# Designing a minibinder against an Erwiniaceae molecular chaperone

The target is a molecular chaperone from Erwiniaceae, possibly a single domain of it.

Target sequence: MMKIRYLALLLTIVSFGGTATTDISELEKKITTLGPKKTIAQLYANNEKEWLLVTSKIAQGDQSWLQLAAQLAPGADADSAESLSSALGLAIPHNPTGVLAITSERYPPLAMVNVCSLPFYSMNEIELNQYVVDAIRALYNVPNGKACLDKIVSTIGQSDEYHEDN

Starting binder sequence: MSFKERVMELWREIKEKFGKYEEAKRRAEMVLSVAKQLDPEQLKLFVIQFGLPSLDVLIEKIKKESEEDAKIIENYKKKLEEEIKKA

Structure prediction before any mutation:
Amino acid sequence: MMKIRYLALLLTIVSFGGTATTDISELEKKITTLGPKKTIAQLYANNEKEWLLVTSKIAQGDQSWLQLAAQLAPGADADSAESLSSALGLAIPHNPTGVLAITSERYPPLAMVNVCSLPFYSMNEIELNQYVVDAIRALYNVPNGKACLDKIVSTIGQSDEYHEDN
Amino acid sequence: MSFKERVMELWREIKEKFGKYEEAKRRAEMVLSVAKQLDPEQLKLFVIQFGLPSLDVLIEKIKKESEEDAKIIENYKKKLEEEIKKA
Repeated sequence: MMKIRYLALLLTIVSFGGTATTDISELEKKITTLGPKKTIAQLYANNEKEWLLVTSKIAQGDQSWLQLAAQLAPGADADSAESLSSALGLAIPHNPTGVLAITSERYPPLAMVNVCSLPFYSMNEIELNQYVVDAIRALYNVPNGKACLDKIVSTIGQSDEYHEDN
Repeated sequence: MSFKERVMELWREIKEKFGKYEEAKRRAEMVLSVAKQLDPEQLKLFVIQFGLPSLDVLIEKIKKESEEDAKIIENYKKKLEEEIKKA
């Protein structure tokens, strides 16, 4: 009796844990059924915990997460659009060709001017300097990478205000 | 001296002489941190896209407080342009 109850509880626990490993499949299903706007709204529930997780995954640059970012972009508002562009910018050193492939002038969070700028308000100077090195290294030899690289570096160099408190 | 060494020496001098200006200190520290991690071709891109515009920003800001200091920074810009041309 006790052995059978532990086995049933263990199966239930495994079932709940299994859903965490397929977040992309669940998110794509939500986008298909609810649309990107309502999907983003659900991710913002619970103090933005799921939204921050999703943007953190996008920032790692895996191709499937970059494709998810492109699917979310049509539903973004001002805040989620800035968050999404920042995550894509952070992904550049990890997957420059993947990020460039999804840039699009149709949706603001995917536009080159927003992705290839420095909307990294939480970076300190050490983190910013390292990001610039990593972005230069990643983009320098990538086909069609020069415009993005030039935008990233020139934005810092030309702006009076960009080095203030991000 | 290598291109990297000349770029870094130039920006060390800017930091030493003009570090009383917050913007000059920040930009010089960024160049010194970034440049040592780049190969020569990457460094040339960084110097053109960040270094030269940074000196333009400094010249315009510092000119409002000291025309003498701004003229000295203009000379550093000319030196940097010469180093870029050689590289």

All structures and binding changes here are computed predictions, not measurements.

## Design 1

What happens when the binder's second helix takes the edits arginine 27 to lysine and serine 33 to methionine?

Result: The design comes out behind in the prediction. Lys27 still hydrogen-bonds to the backbone of target Gly157, but not to that of Ser159, and Met33 only repeats serine's contact with target Asn129. Binder Arg26 also loses its salt bridge to target Glu125. The starting design stays.

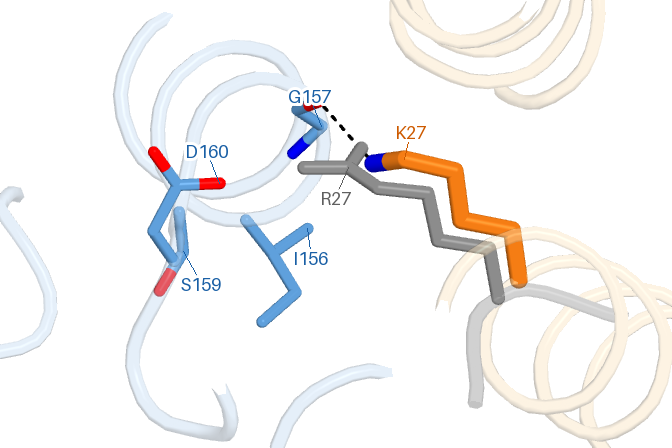
Arginine 27 to lysine near target Gly157 and Ser159, with the old side chain gray, the new one orange and target residues blue. Throughout, dashed lines are the polar contacts of just the one model drawn; the text follows the consensus of the predictions, so the two can differ.

## Design 2

How does the binder fare with methionine 30 to tyrosine and glutamine 42 to methionine?

Result: The pair is predicted to impair binding severely. Tyr30 keeps methionine's contacts with target Asn129 and Ile156 but loses Val132, so a rigid ring may fit poorly here. Met42, in the third helix, adds target Arg137 to Ile136 and Tyr140. Neither edit is tested alone.

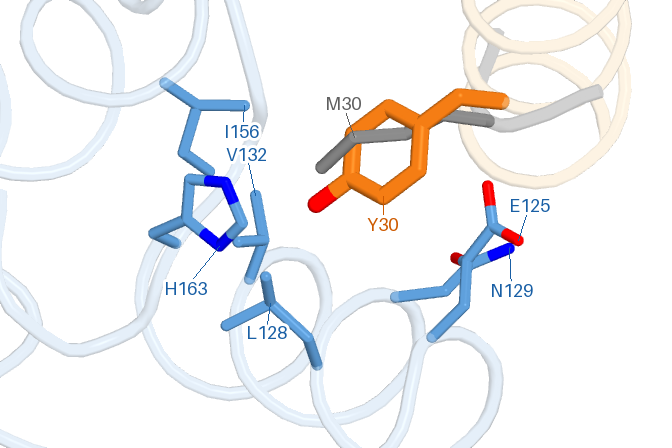
Methionine 30 to tyrosine beside target Asn129, Val132 and Ile156.

## Design 3

What follows from arginine 27 to lysine with glutamate 29 to arginine?

Result: These edits are predicted to boost binding, and both carry forward. Glu29 sits unfavorably near the similarly charged target Glu125, whereas Arg29 forms a salt bridge with it, taking over from binder Arg26. This charge reversal is the likeliest explanation. Lys27 preserves arginine's hydrogen bonds, while binder Ser54 and Lys61 gain bonds to the backbone of target Gly157 and Asp160, respectively.

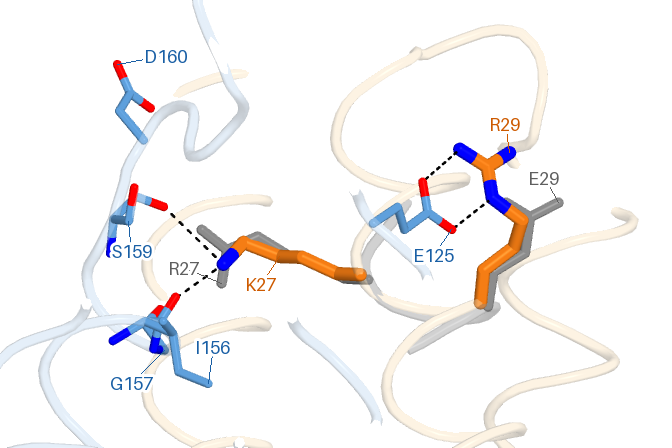
Arginine 27 to lysine and glutamate 29 to arginine, with target Glu125, Gly157 and Ser159.

## Design 4

What about glutamate 41 to tryptophan and serine 54 to leucine, both in the third helix?

Result: The design falls far behind in the prediction, with no reliable placement on the target. Before editing, Glu41 hydrogen-bonds to target Tyr140, and Ser54 lies backbone to backbone with target Gly157. Larger side chains might crowd either site, but no dependable contacts are available to show this.

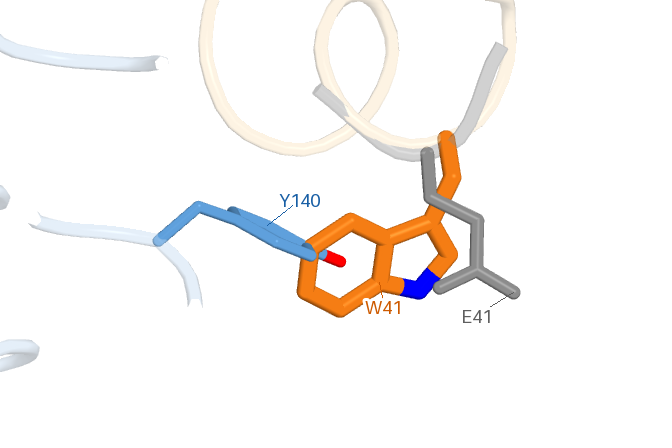
Glutamate 41 to tryptophan near target Tyr140, with the variant overlaid on the earlier pose.

## Design 5

How does the second helix respond to glutamate 23 to histidine, arginine 26 to isoleucine and valine 34 to arginine?

Result: The combination is predicted to be highly damaging, and the docking becomes uncertain. The original residues 23 and 26 touch target Asp160 and Tyr162, respectively, while Val34 rests on target Asn129, Val132 and Val133. Placing a long, charged arginine against those valines is one plausible cause.

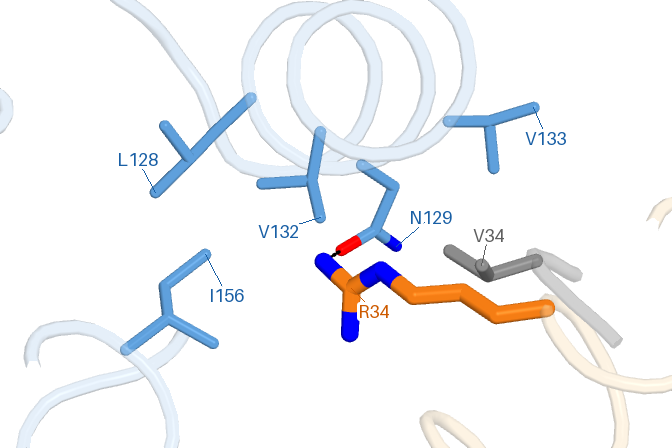
Valine 34 to arginine near target Asn129, Val132 and Val133.

## Design 6

What if glutamate 23 to histidine comes with arginine 26 to tyrosine and phenylalanine 46 to isoleucine?

Result: Together they are predicted to diminish binding. His23 hydrogen-bonds to the backbone of target Asp160, a bond that binder Lys61 loses, and Tyr26 extends from target Tyr162 to Glu125 and His163. In the third helix, however, Ile46 misses target Val132, which phenylalanine reaches. Thinner hydrophobic packing may outweigh the additions.

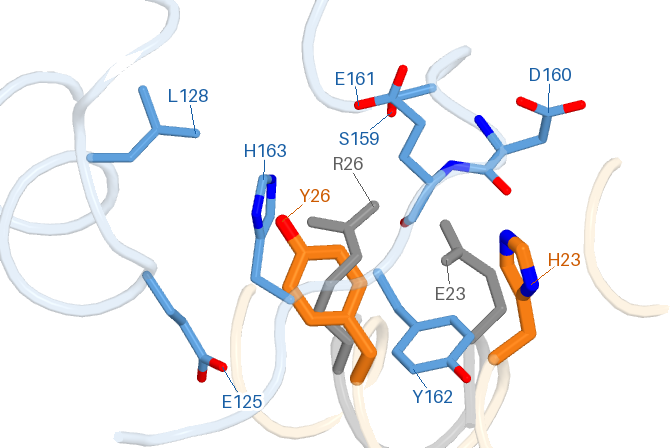
Arginine 26 to tyrosine and glutamate 23 to histidine, near target Glu125, Asp160, Tyr162 and His163.

## Design 7

What do glutamine 49 to tryptophan and lysine 61 to glutamine do in the third helix?

Result: The design comes out behind the best design so far in the prediction. Trp49 touches only glutamine's partners, target Asp150 and Val153. Gln61 hydrogen-bonds to target Asp160 and reaches Tyr162, but gives up a positive charge beside an acidic loop, which may be costly. Binder Pro53 also loses target Gln158.

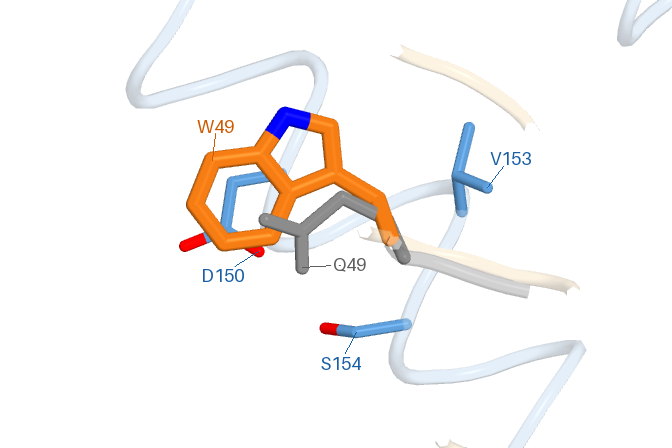
Glutamine 49 to tryptophan beside target Asp150 and Val153.

## Design 8

How does serine 33 to methionine work alongside serine 54 to threonine?

Result: The pair is predicted to impair binding sharply. Met33 only grazes target Ile126 and Asn129. Thr54 lacks serine's backbone hydrogen bond to target Gly157, and binder Pro53 and Val57 lose their hold on the Gly157–Gln158 stretch. Together with design 4, this suggests little spare room at position 54.

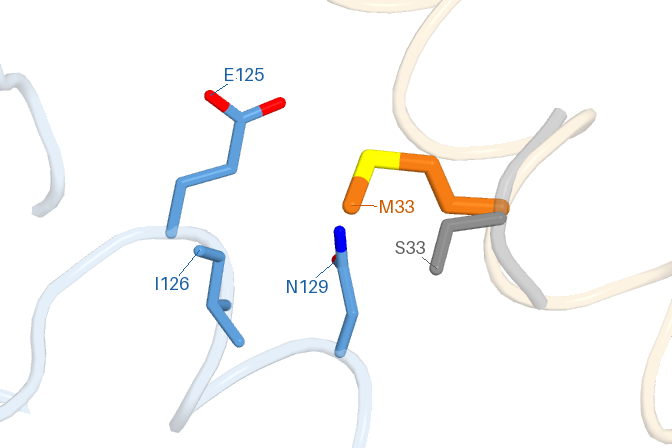
Serine 33 to methionine near target Ile126 and Asn129.

## Design 9

What comes of leucine 38 to tyrosine, in the loop between the second and third helices, plus phenylalanine 46 to tryptophan?

Result: The prediction puts this design far behind and cannot settle on a bound arrangement. Leu38 and Phe46 both lie against target Ile136, and Phe46 also meets Val132 and Val153. Enlarging both may overfill this hydrophobic patch.

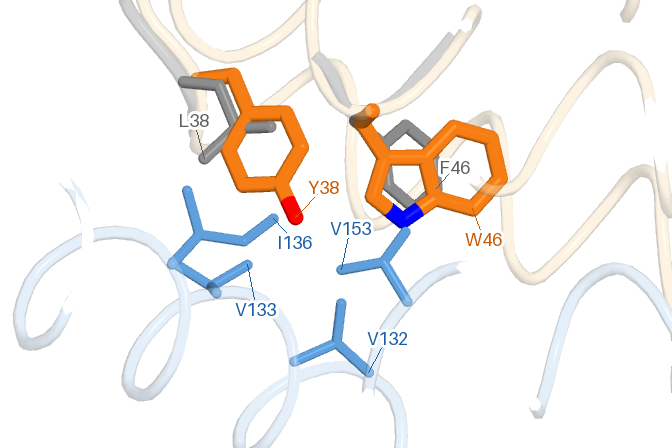
Phenylalanine 46 to tryptophan and leucine 38 to tyrosine, overlaid on the earlier pose near target Val132, Ile136 and Val153.

## Design 10

What is the effect of glutamate 22 to proline and leucine 45 to tyrosine?

Result: The edits are predicted to improve binding, and both join the best design so far. In the third helix, Tyr45 retains leucine's packing against target Tyr140 and Leu149. It adds hydrogen bonds to the Asp150 side chain and the backbone of Leu149 and Asp150. This mix of ring and hydroxyl probably explains the gain, since position 22 has no lasting target contact before or after.

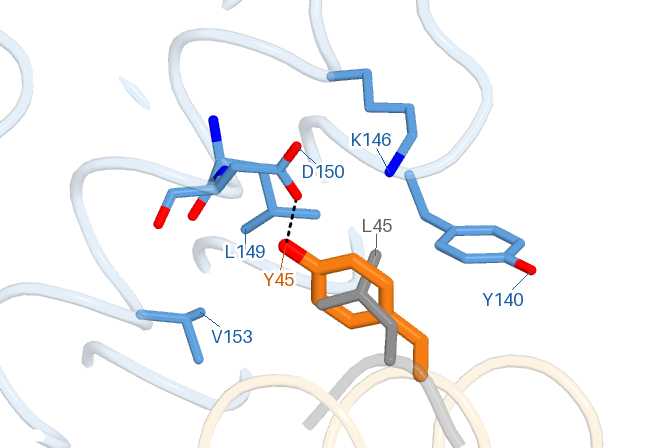
Leucine 45 to tyrosine among target Tyr140, Leu149 and Asp150.

## Design 11

Where do arginine 26 to phenylalanine, glutamine 49 to glutamate and proline 53 to alanine leave the binder?

Result: The set is predicted to be tolerated, with little change, and is not kept. Phe26 picks up target Glu125, Leu128 and His163 while losing Glu164, and Ala53 settles against target Gly157. Meanwhile, Glu49 brings negative charge near target Asp150, and binder Lys61 trades its salt bridge with target Asp160 for a backbone hydrogen bond. Gains and losses may cancel.

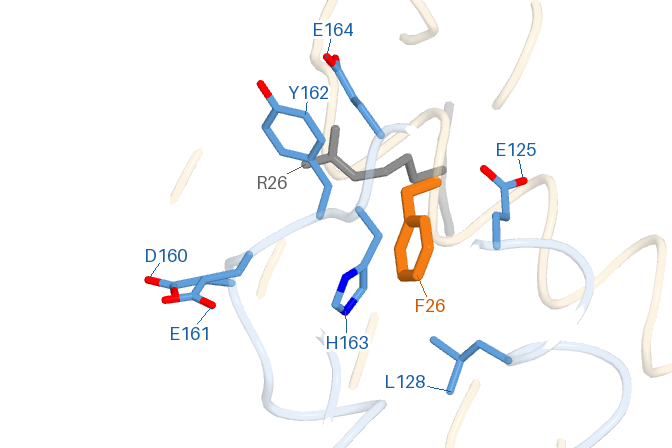
Arginine 26 to phenylalanine near target Glu125, Leu128, Tyr162 and His163.

## Design 12

How do glutamate 23 to leucine, methionine 30 to isoleucine and isoleucine 73 to leucine play out?

Result: This design comes out ahead in the prediction, and all three edits carry forward. Leu23 only brushes target Asp160, as glutamate does, but removes a negative charge nearby. Binder Arg26 replaces Lys61 as that aspartate's salt-bridge partner. Ile30 keeps target Ile156 while losing Leu128 and Asn129, and Leu73, in the fourth helix, stays off the interface. Better charge matching may help, but the contacts do not clearly explain the gain.

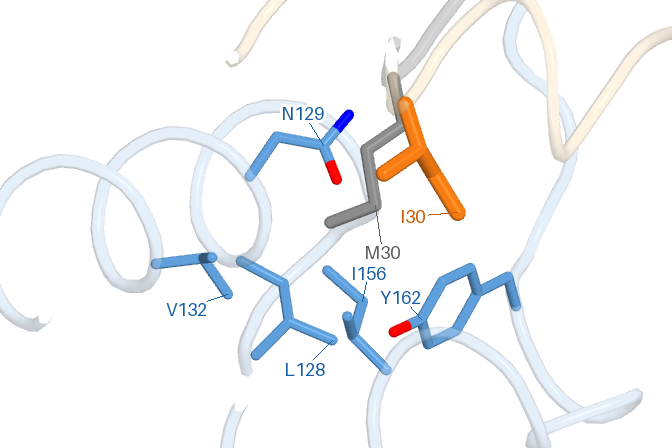
Methionine 30 to isoleucine near target Leu128, Asn129 and Ile156.

## Design 13

What changes with serine 33 to tryptophan and valine 34 to methionine?

Result: The pair comes out level in the prediction and is not kept. Trp33 extends from target Asn129 to Ile126 and Gln130, hydrogen-bonding to the latter. Met34 keeps valine's partners, target Asn129, Val132 and Val133. Larger side chains can apparently fit here, though the extra contacts bring no predicted benefit.

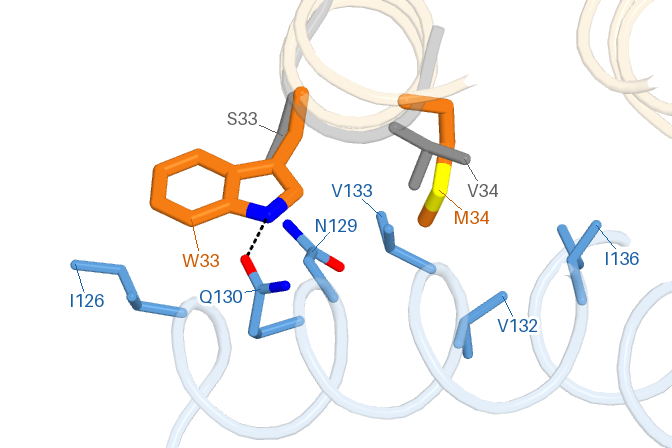
Valine 34 to methionine and serine 33 to tryptophan, against target Asn129, Gln130, Val132 and Val133.

## Design 14

What happens with arginine 26 to lysine, arginine 29 to tyrosine and tyrosine 45 to histidine?

Result: The combination is predicted to be damaging. Lys26 touches target Tyr162 instead of pairing with Asp160, and Tyr29 cannot replace the salt bridge to target Glu125. The shorter His45 still hydrogen-bonds to the side chain of target Asp150, but loses its backbone and the contact with Val153. Any of these losses could contribute.

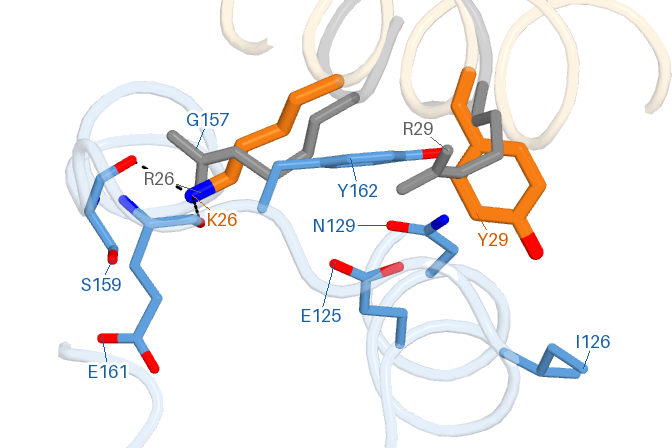
Arginine 26 to lysine and arginine 29 to tyrosine, near target Glu125 and Tyr162.

## Design 15

How does the third helix take glutamate 41 to aspartate, glutamine 42 to glutamate and phenylalanine 46 to leucine?

Result: These edits are predicted to diminish binding. Asp41 and Glu42 keep their predecessors' contacts around target Tyr140, but Leu46 loses target Val153 and scarcely reaches Ile136. The salt bridge from binder Arg26 to target Asp160 also disappears. As in design 6, a smaller residue 46 may underfill the hydrophobic patch.

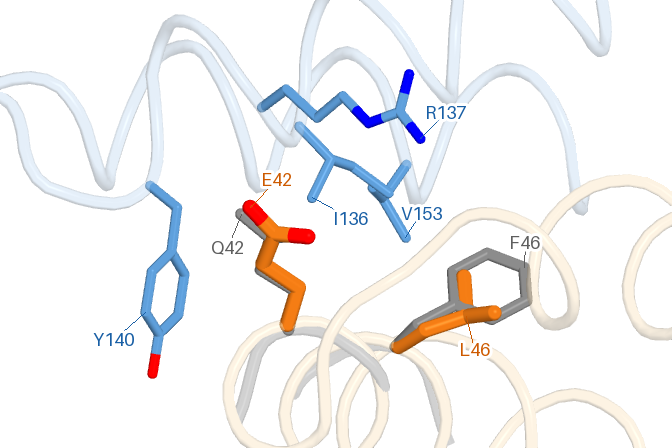
Glutamine 42 to glutamate and phenylalanine 46 to leucine, near target Ile136, Arg137, Tyr140 and Val153.

## What this target wants from a binder

Design 12, which accumulates the edits of designs 3 and 10, is the best overall. It comes out far ahead of the start in the prediction, with a confidently modelled interface.

Final binder sequence: MSFKERVMELWREIKEKFGKYPLAKRKARIVLSVAKQLDPEQLKYFVIQFGLPSLDVLIEKIKKESEEDAKILENYKKKLEEEIKKA

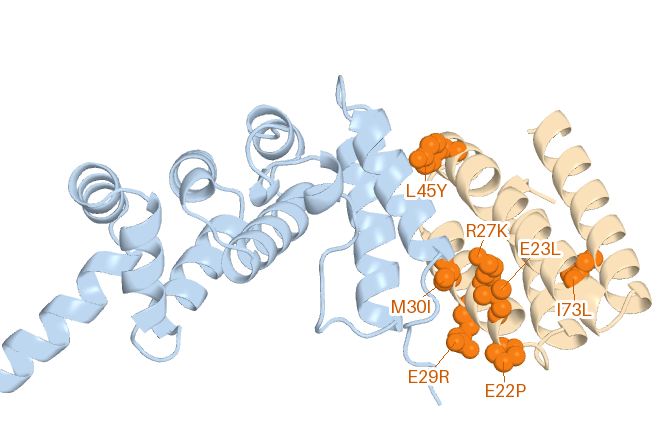
The final complex, with the target pale blue, the binder pale orange and side chains that differ from the start as orange spheres.

The predictions favor a hydrophobic center, with binder Ile30, Val34, Leu38, Phe46 and Phe50 covering target Val132, Val133, Ile136, Val153 and Ile156. Around it, they favor positive charge facing the target's acids: Arg29 at Glu125 and Arg26 at Asp160, although an aromatic residue 26 can be tolerated. Binder Tyr45 supplies a ring for target Tyr140 and Leu149 and hydrogen bonds for Asp150. Binder Lys27 and Gln37 add polar links to target Gly157 and Gln130, respectively.

The predictions disfavor negative charge facing target Glu125, tyrosine at binder position 30, arginine at 34, enlargement of Ser54, and every tested replacement of Phe46. Because each design combines edits, these preferences for single positions remain inferences.